DUF6630 domain protein (Hymenobacter sp.): minibinder optimization notes

The target is a DUF6630 domain-containing protein from a Hymenobacter species; the sequence used may be one domain of it. The binder is an 87-residue helical minibinder. Structures and binding changes alike were computed, never measured in the lab, so whether any of these designs really binds is unknown.

Target sequence: MTLEDELRELGVFLALFLPDPALAPTILAELTHRCTTDDGYNLAPWPTLWELLLDYGYAWALPWHTAPEEAAYGLRVLWESTGLPPATFPHLPATSPTAEHLVRALGAQVRAQQVVLSALYEDSDYVVLAFTKAATWAAVQQAAAAADGELASV
Starting binder: SEMFEKIKGFAMRFLYKLEYERPYLEEKAEAAKDIVFHAVEGGESEGEGSKEIVEILDSFASDMSSIALKMYKKLKKEALEFIEENS

The predicted pose of the binder on its target:
């Protein structure tokens, strides 16, 4: 898989993922630039993309040790910055014992609104979260995989 | 208000990203997140809270990506007007 092929697949990802698909060429151009400069010669496109999405507000980096109320705050901010109506953000349990429990509860709840809470990256220390559309989830997962990335549902 | 929440949301998102990217800044980022998240809970006005958050963000400006810095500069311009009106 060439860099050009990976970037093409991530252009498909962006067109399906973004709340405004018209932004896809702009973000893809930034991604392409970062991956093709001297500083970016060894940068993998998938992690570079979700770092850009963090900067644009379409993703949220969440350490697993985060207090549940701070995790809930971050997920509400992400919901709104993704262009989802604030009034439709689910009511989350006030007594979630951990951020992980709260994230999984939210993931289960938003499916009723045809929204998938997705992980763009996850390890034992933190997760990079985004809200994706259920209708296109399989296509965005396939586009990520084609670019040697991994998109998982929560 | 909408402006205070935008400033707070930007700051929290940035600080969470910074914490995982720069482990040597973890203590500083965590302390900053605590201040930002709890802003105005001590009875401060949203103008005062926004000013405190802007001061924190300015202290981290050299740690922002070019995209984050561009977005912050736009946000800061509006935030300073809000602070002037609400302090």

The site on the target combines helices, strands and loops. It is rich in acids (Glu30, Glu51, Asp55, Glu69, Glu70) and in aromatics (Trp50, Tyr56, Trp60, Tyr73, Tyr126), with Arg34 as a basic exception. The binder covered it mostly with helix 1, helped by helix 2, helix 4 and the loop residue Ser65. In each round, one or more mutations were made to the baseline, meaning the best design so far, and a variant replaced it only if its predicted binding was better.

Round 1. The mutation was K8V, in helix 1. Lys8 of the binder lay against the target's Tyr73. Carrying K8V, the binder was predicted to form a far weaker interaction with the target than the baseline did, so the baseline stayed. The model found no reliable placement for the variant, leaving no new contacts to read. Valine is shorter and uncharged, but that alone doesn't explain so large a drop.

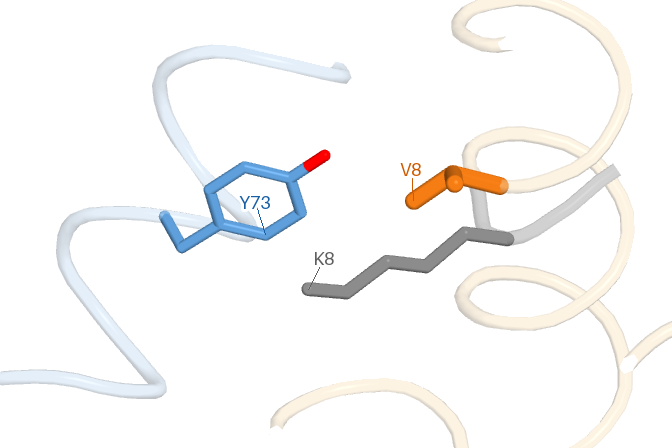
K8V beside the target's Tyr73, with the old side chain in gray, the new one in orange and target residues in blue. Throughout, dashed lines are the polar contacts of just the one model drawn; some don't hold up in repeat predictions, and the text doesn't count them.

Round 2. Three mutations came together: R13Q and Y20L in helix 1, and S65K in the loop. Arg13 packed against the target's Gly57 and Trp60, Tyr20 against Trp50, Ala61 and Tyr126, and Ser65 hydrogen-bonded to Asp55. The triple variant was predicted to bind the target far less avidly than the baseline, which was kept. Again no trustworthy pose emerged, so the loss can't be assigned to any one of the three.

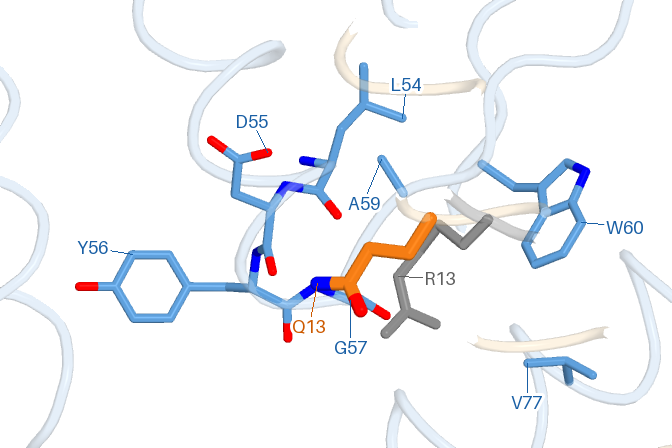
R13Q, laid onto the earlier design's pose, near the target's Leu54, Asp55, Gly57 and Trp60.

Round 3. The mutation was G49A, in helix 3, where Gly49 had no steady contact with the target. With G49A, predicted binding came out stronger than for the baseline, and the variant became the new baseline. Ala49 didn't touch the target either, so any benefit was probably indirect. Alanine generally favors helix more than glycine does, which may have steadied the binder itself.

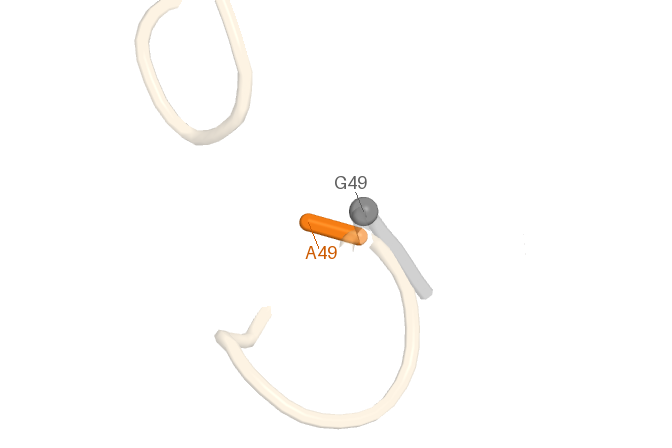
G49A in helix 3, with no target residue close enough to be drawn.

Round 4. The mutation was Y16S, in helix 1. Tyr16 packed against the target's Trp60, Pro63 and Thr66 and hydrogen-bonded to Glu70. For variant Y16S, predicted target affinity was higher than the baseline's, and it was carried forward. Ser16 kept contact with Trp60 and hydrogen-bonded to the backbone of Ala61, while the binder's Glu19 now reached Pro63. A small polar residue may simply have fitted this spot better than a bulky ring, even at the cost of the Glu70 bond.

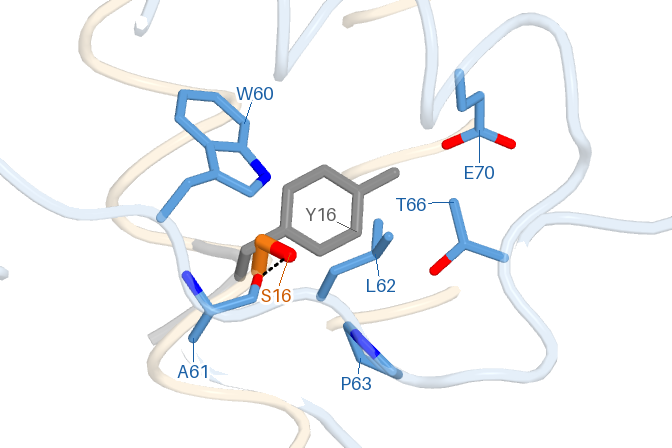
Y16S near the target's Trp60, Ala61, Pro63 and Glu70.

Round 5. The mutation was F37Y, in helix 2. Phe37 packed against the target's Glu69, Glu70 and Tyr73. Carrying F37Y, the binder was predicted to interact with the target about as strongly as the baseline, which stayed in place. Tyr37 kept all three contacts and added a hydrogen bond to the backbone of Glu69. The ring was retained, and the extra bond seemingly brought little net gain.

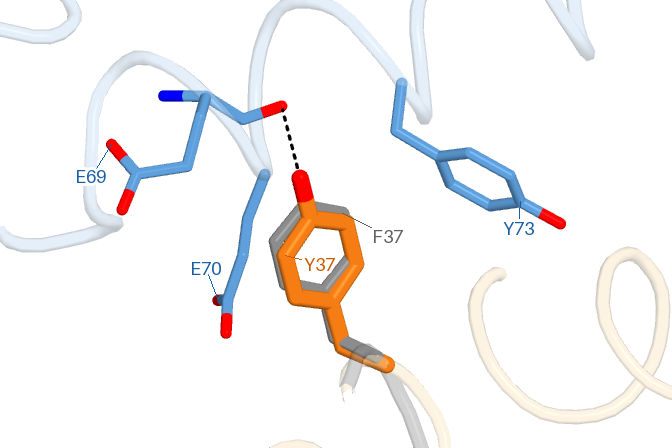
F37Y against the target's Glu69, Glu70 and Tyr73.

Round 6. The mutation was S16L, at the position changed in round 4. Ser16 touched the target's Trp60 and hydrogen-bonded to the backbone of Ala61. The S16L variant was predicted to bind far less avidly than the baseline, and was dropped. Leu16 packed against Trp60 and Pro63 but lost the hydrogen bond. The binder's Arg13 and Glu19 also lost their contacts with Ser81 and Pro63. Leucine is both larger than serine and unable to hydrogen-bond through its side chain, and either could have hurt.

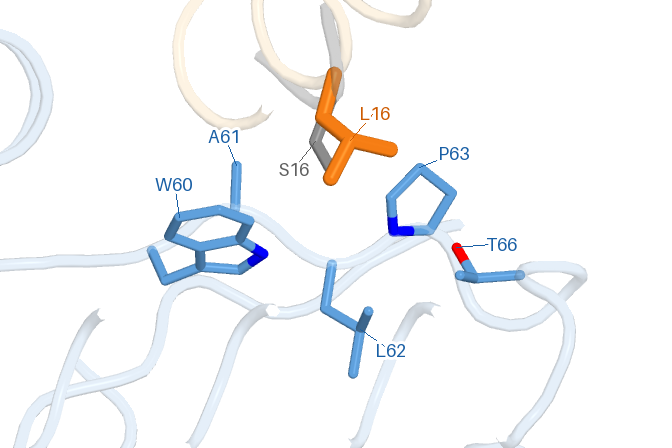
S16L near the target's Trp60, Ala61 and Pro63.

Round 7. Three mutations came together: F14M in helix 1, D34K in helix 2 and I67V in helix 4. Phe14 had no steady target contact, Asp34 sat near the like-charged Glu70 of the target, and Ile67 packed against Glu30, Asp55 and Tyr56. With the three combined, predicted binding came out stronger than for the baseline, and all three were carried forward. Lys34 formed a salt bridge with Glu70, Met14 only grazed Leu54 and Asp55, and Val67 kept its predecessor's contacts. The binder's Arg13 now hydrogen-bonded to the backbone of Leu54 and Asp55 instead of to Ser81. Replacing repulsion with attraction at position 34 is a plausible contributor, but the shares weren't separated.

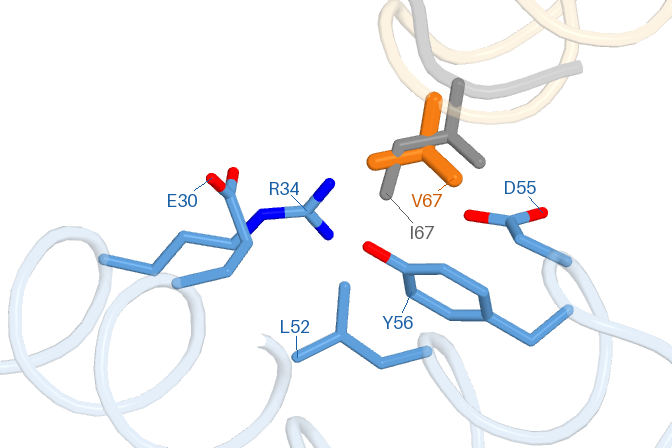
I67V near the target's Glu30, Asp55 and Tyr56.

Round 8. The mutation was R13V, in helix 1. Arg13 hydrogen-bonded to the backbone of the target's Leu54 and Asp55 and packed against Gly57 and Trp60. For variant R13V, predicted target affinity was far lower than the baseline's, so the baseline stood. Val13 touched Trp60 and Val77 but made no hydrogen bonds. Nearby, the binder's Gly9 lost its backbone bond to Tyr73 and Lys17 its salt bridge with Glu51. Valine can't replace arginine's reach, charge or hydrogen bonding, which probably mattered here.

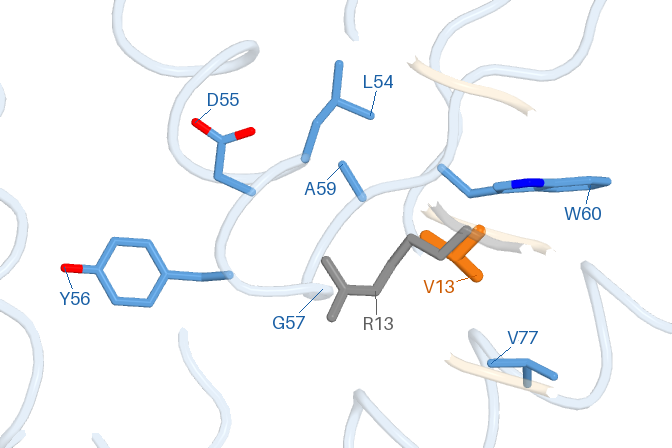
R13V near the target's Leu54, Asp55, Trp60 and Val77.

Round 9. The mutation was F37V, in helix 2. Phe37 packed against the target's Glu69, Glu70 and Tyr73. Carrying F37V, the binder was predicted to interact far more weakly with the target than the baseline, which was retained. Val37 made only slight contact with Glu70, and the neighboring Lys34 lost its salt bridge with that residue. Valine was probably too small to fill the space left by the ring.

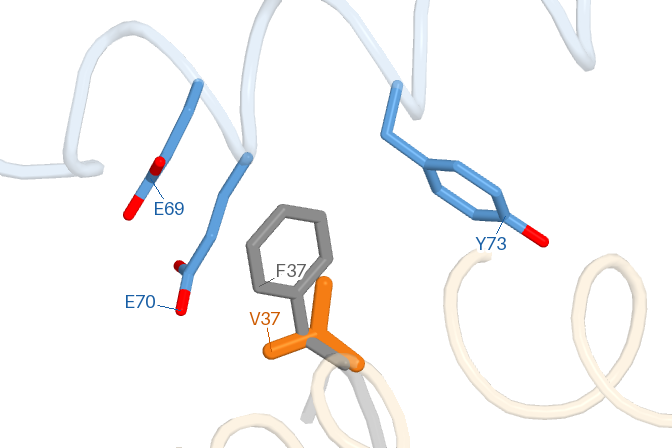
F37V near the target's Glu69, Glu70 and Tyr73.

Round 10. Three mutations came together: K17V and Y20F in helix 1, and K34A in helix 2. Lys17 packed against the target's Leu54 and formed salt bridges with Glu51 and Asp55. Tyr20 hydrogen-bonded to Glu51 and packed against Leu54, Ala61 and Tyr126. Lys34 was paired with Glu70. The triple variant was predicted to bind less avidly than the baseline, which stayed. Val17 kept only Leu54, Phe20 kept its packing and added Trp50 but lost the hydrogen bond, and Ala34 had no steady contact. Losing two positive charges beside an acidic surface is a likely factor, though no single mutation can be blamed.

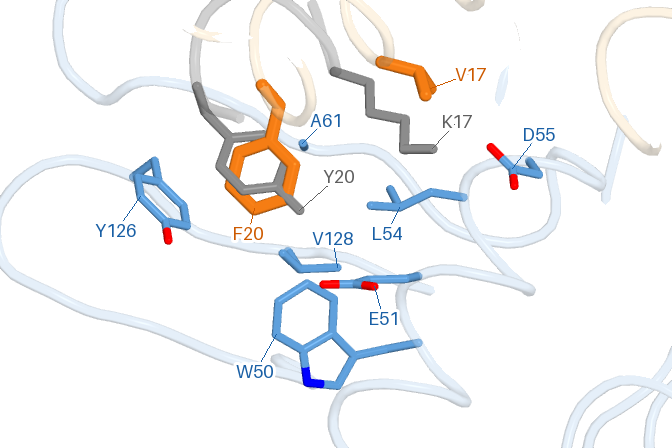
K17V and Y20F near the target's Trp50, Glu51, Leu54, Asp55 and Tyr126.

Round 11. The mutation was E21D, in helix 1. Glu21 sat close to the target's Glu51, a pairing of like charges. With E21D, predicted binding came out about equal to the baseline's, and the baseline was kept. Asp21 remained near Glu51 with the same negative charge, so the unfavorable pairing was probably little changed.

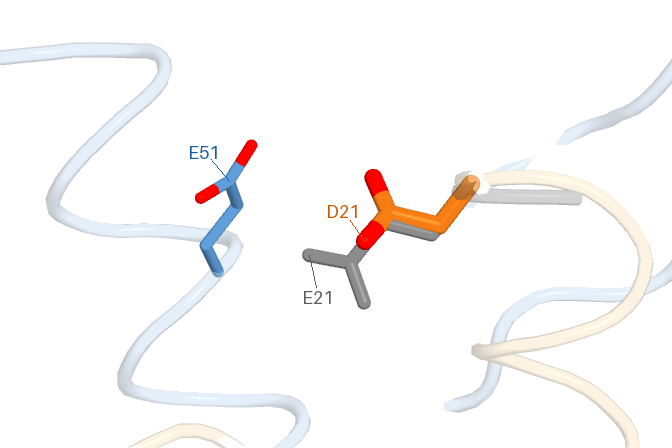
E21D near the target's Glu51.

Round 12. The mutation was F37W, in helix 2. Phe37 again packed against the target's Glu69, Glu70 and Tyr73. For variant F37W, predicted target affinity was lower than the baseline's, and it was set aside. Trp37 kept all three contacts, but the binder's Lys34 lost its salt bridge with Glu70. The larger ring system may have crowded its surroundings.

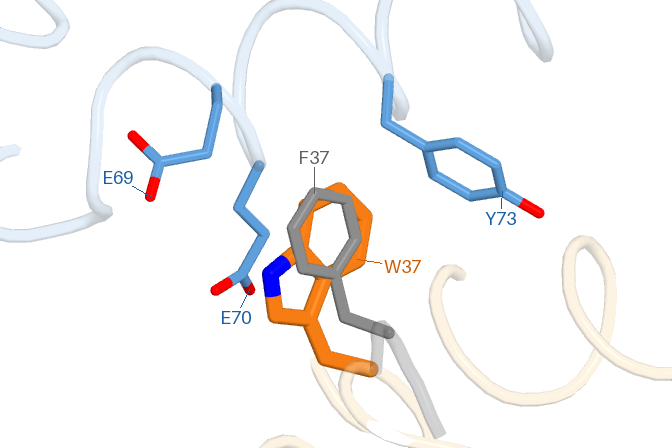
F37W against the target's Glu69, Glu70 and Tyr73.

Round 13. The mutation was M12S, in helix 1. Met12 packed against the target's Trp60 and Tyr73. Carrying M12S, the binder was predicted to form a weaker interaction with the target than the baseline, which remained. Ser12 still touched Tyr73 but no longer Trp60. A short polar side chain probably offers too little greasy surface between two aromatics.

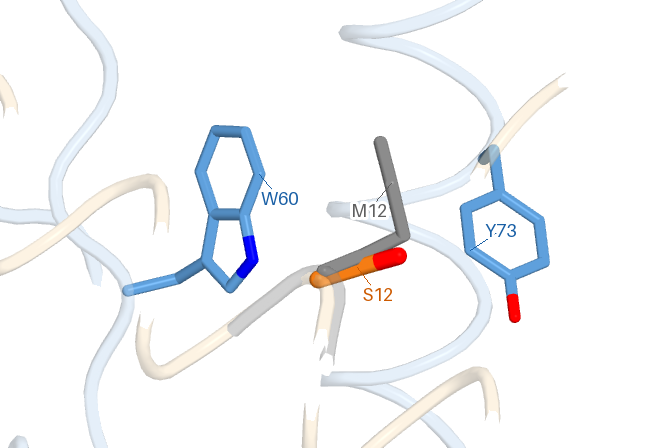
M12S near the target's Trp60 and Tyr73.

Round 14. The mutation was S65D, in the loop. Ser65 hydrogen-bonded to the target's Asp55. The S65D variant was predicted to bind about as well as the baseline, which was left unchanged. Asp65 formed a salt bridge with Arg34 but also sat near the like-charged Glu51 and Asp55. The attraction and repulsion may roughly have canceled.

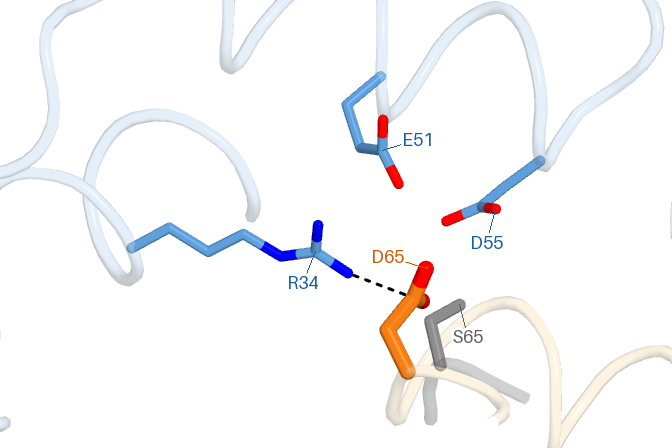
S65D near the target's Arg34, Glu51 and Asp55.

Round 15. The mutation was R13S, returning to helix 1. Arg13 hydrogen-bonded to the backbone of the target's Leu54 and Asp55 and packed against Gly57 and Trp60. With R13S, predicted binding came out weaker than for the baseline, so Arg13 stayed. Ser13 touched only Trp60. Serine is polar but short and uncharged, which suggests that polarity alone wasn't enough here.

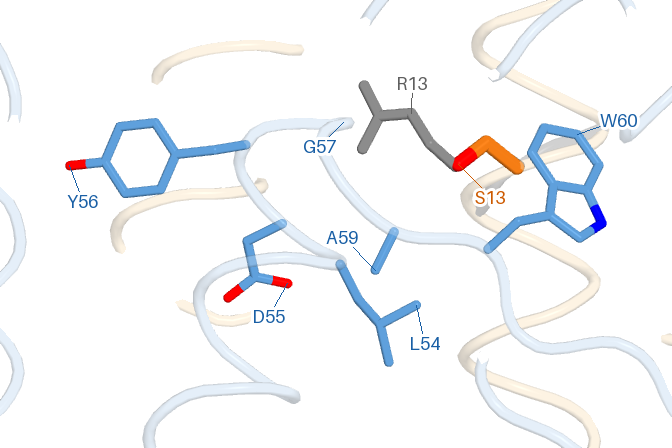
R13S near the target's Leu54, Asp55, Gly57 and Trp60.

Round 16. The mutation was K33R, in helix 2. Lys33 only brushed the target's Pro63, Thr66 and Glu70. For variant K33R, predicted target affinity was similar to the baseline's, and the baseline stood. Arg33 formed a salt bridge with Glu70, but the baseline's Lys34 already paired with that residue, so a second partner may have added little.

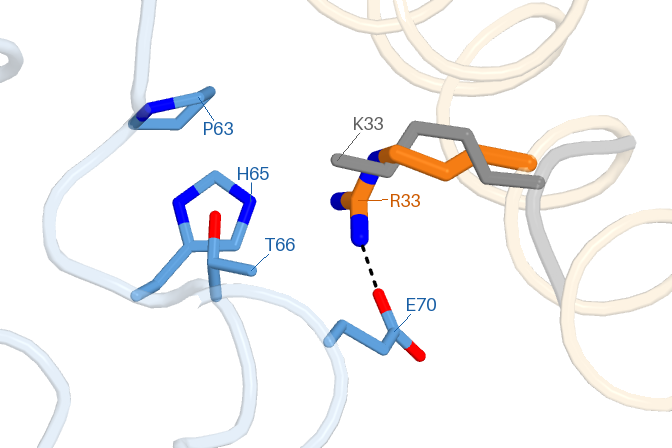
K33R near the target's Pro63, Thr66 and Glu70.

The best design overall was therefore the round 7 variant, which carried F14M, Y16S, D34K, G49A and I67V. Its binding was predicted to be far stronger than the starting design's.

Final binder: SEMFEKIKGFAMRMLSKLEYERPYLEEKAEAAKKIVFHAVEGGESEGEASKEIVEILDSFASDMSSVALKMYKKLKKEALEFIEENS

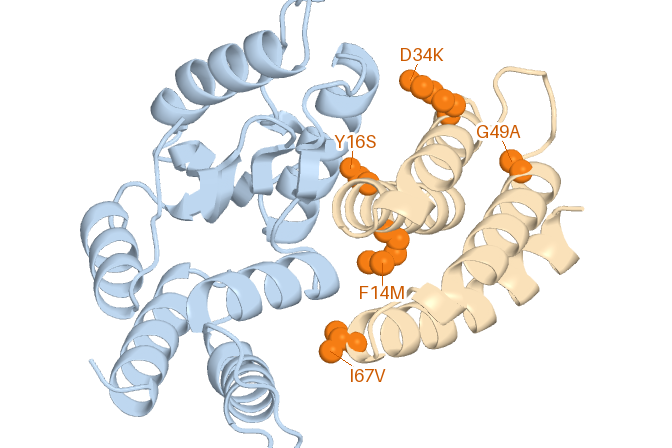
The whole final complex, with the target in pale blue, the binder in pale orange and the side chains that differ from the start as orange spheres.

What this target wants from a binder

The predictions favor a helix 1 that carries most of the interface. Position 13 needs arginine's long, charged side chain, since both valine and serine lost its hydrogen bonds and weakened predicted binding. Position 12 favors a greasy side chain such as methionine between Trp60 and Tyr73. Position 16 favors small and polar: serine was preferred over both tyrosine and leucine. Lys8, against Tyr73, is best left alone, though the reason is unclear.

On helix 2, position 37 favors a single aromatic ring. Phenylalanine and tyrosine were predicted to be equivalent, tryptophan was worse and valine far worse. The acidic patch of Glu51, Asp55 and Glu70 appears to welcome positive charge, as from Lys17 and Lys34, but those positions were tested only in combination. The same doubt covers Tyr20, whose replacements always came with other changes. Further charge is no sure gain, as K33R showed.

Position 65 tolerated serine or aspartate, and position 21 either acid. On helix 4, valine at 67 kept isoleucine's contacts, but its own effect is unknown. Away from the interface, G49A suggests that a residue touching nothing on the target can still matter. The main things to avoid are shortening Arg13, putting bulk or grease at position 16, and losing the ring at position 37.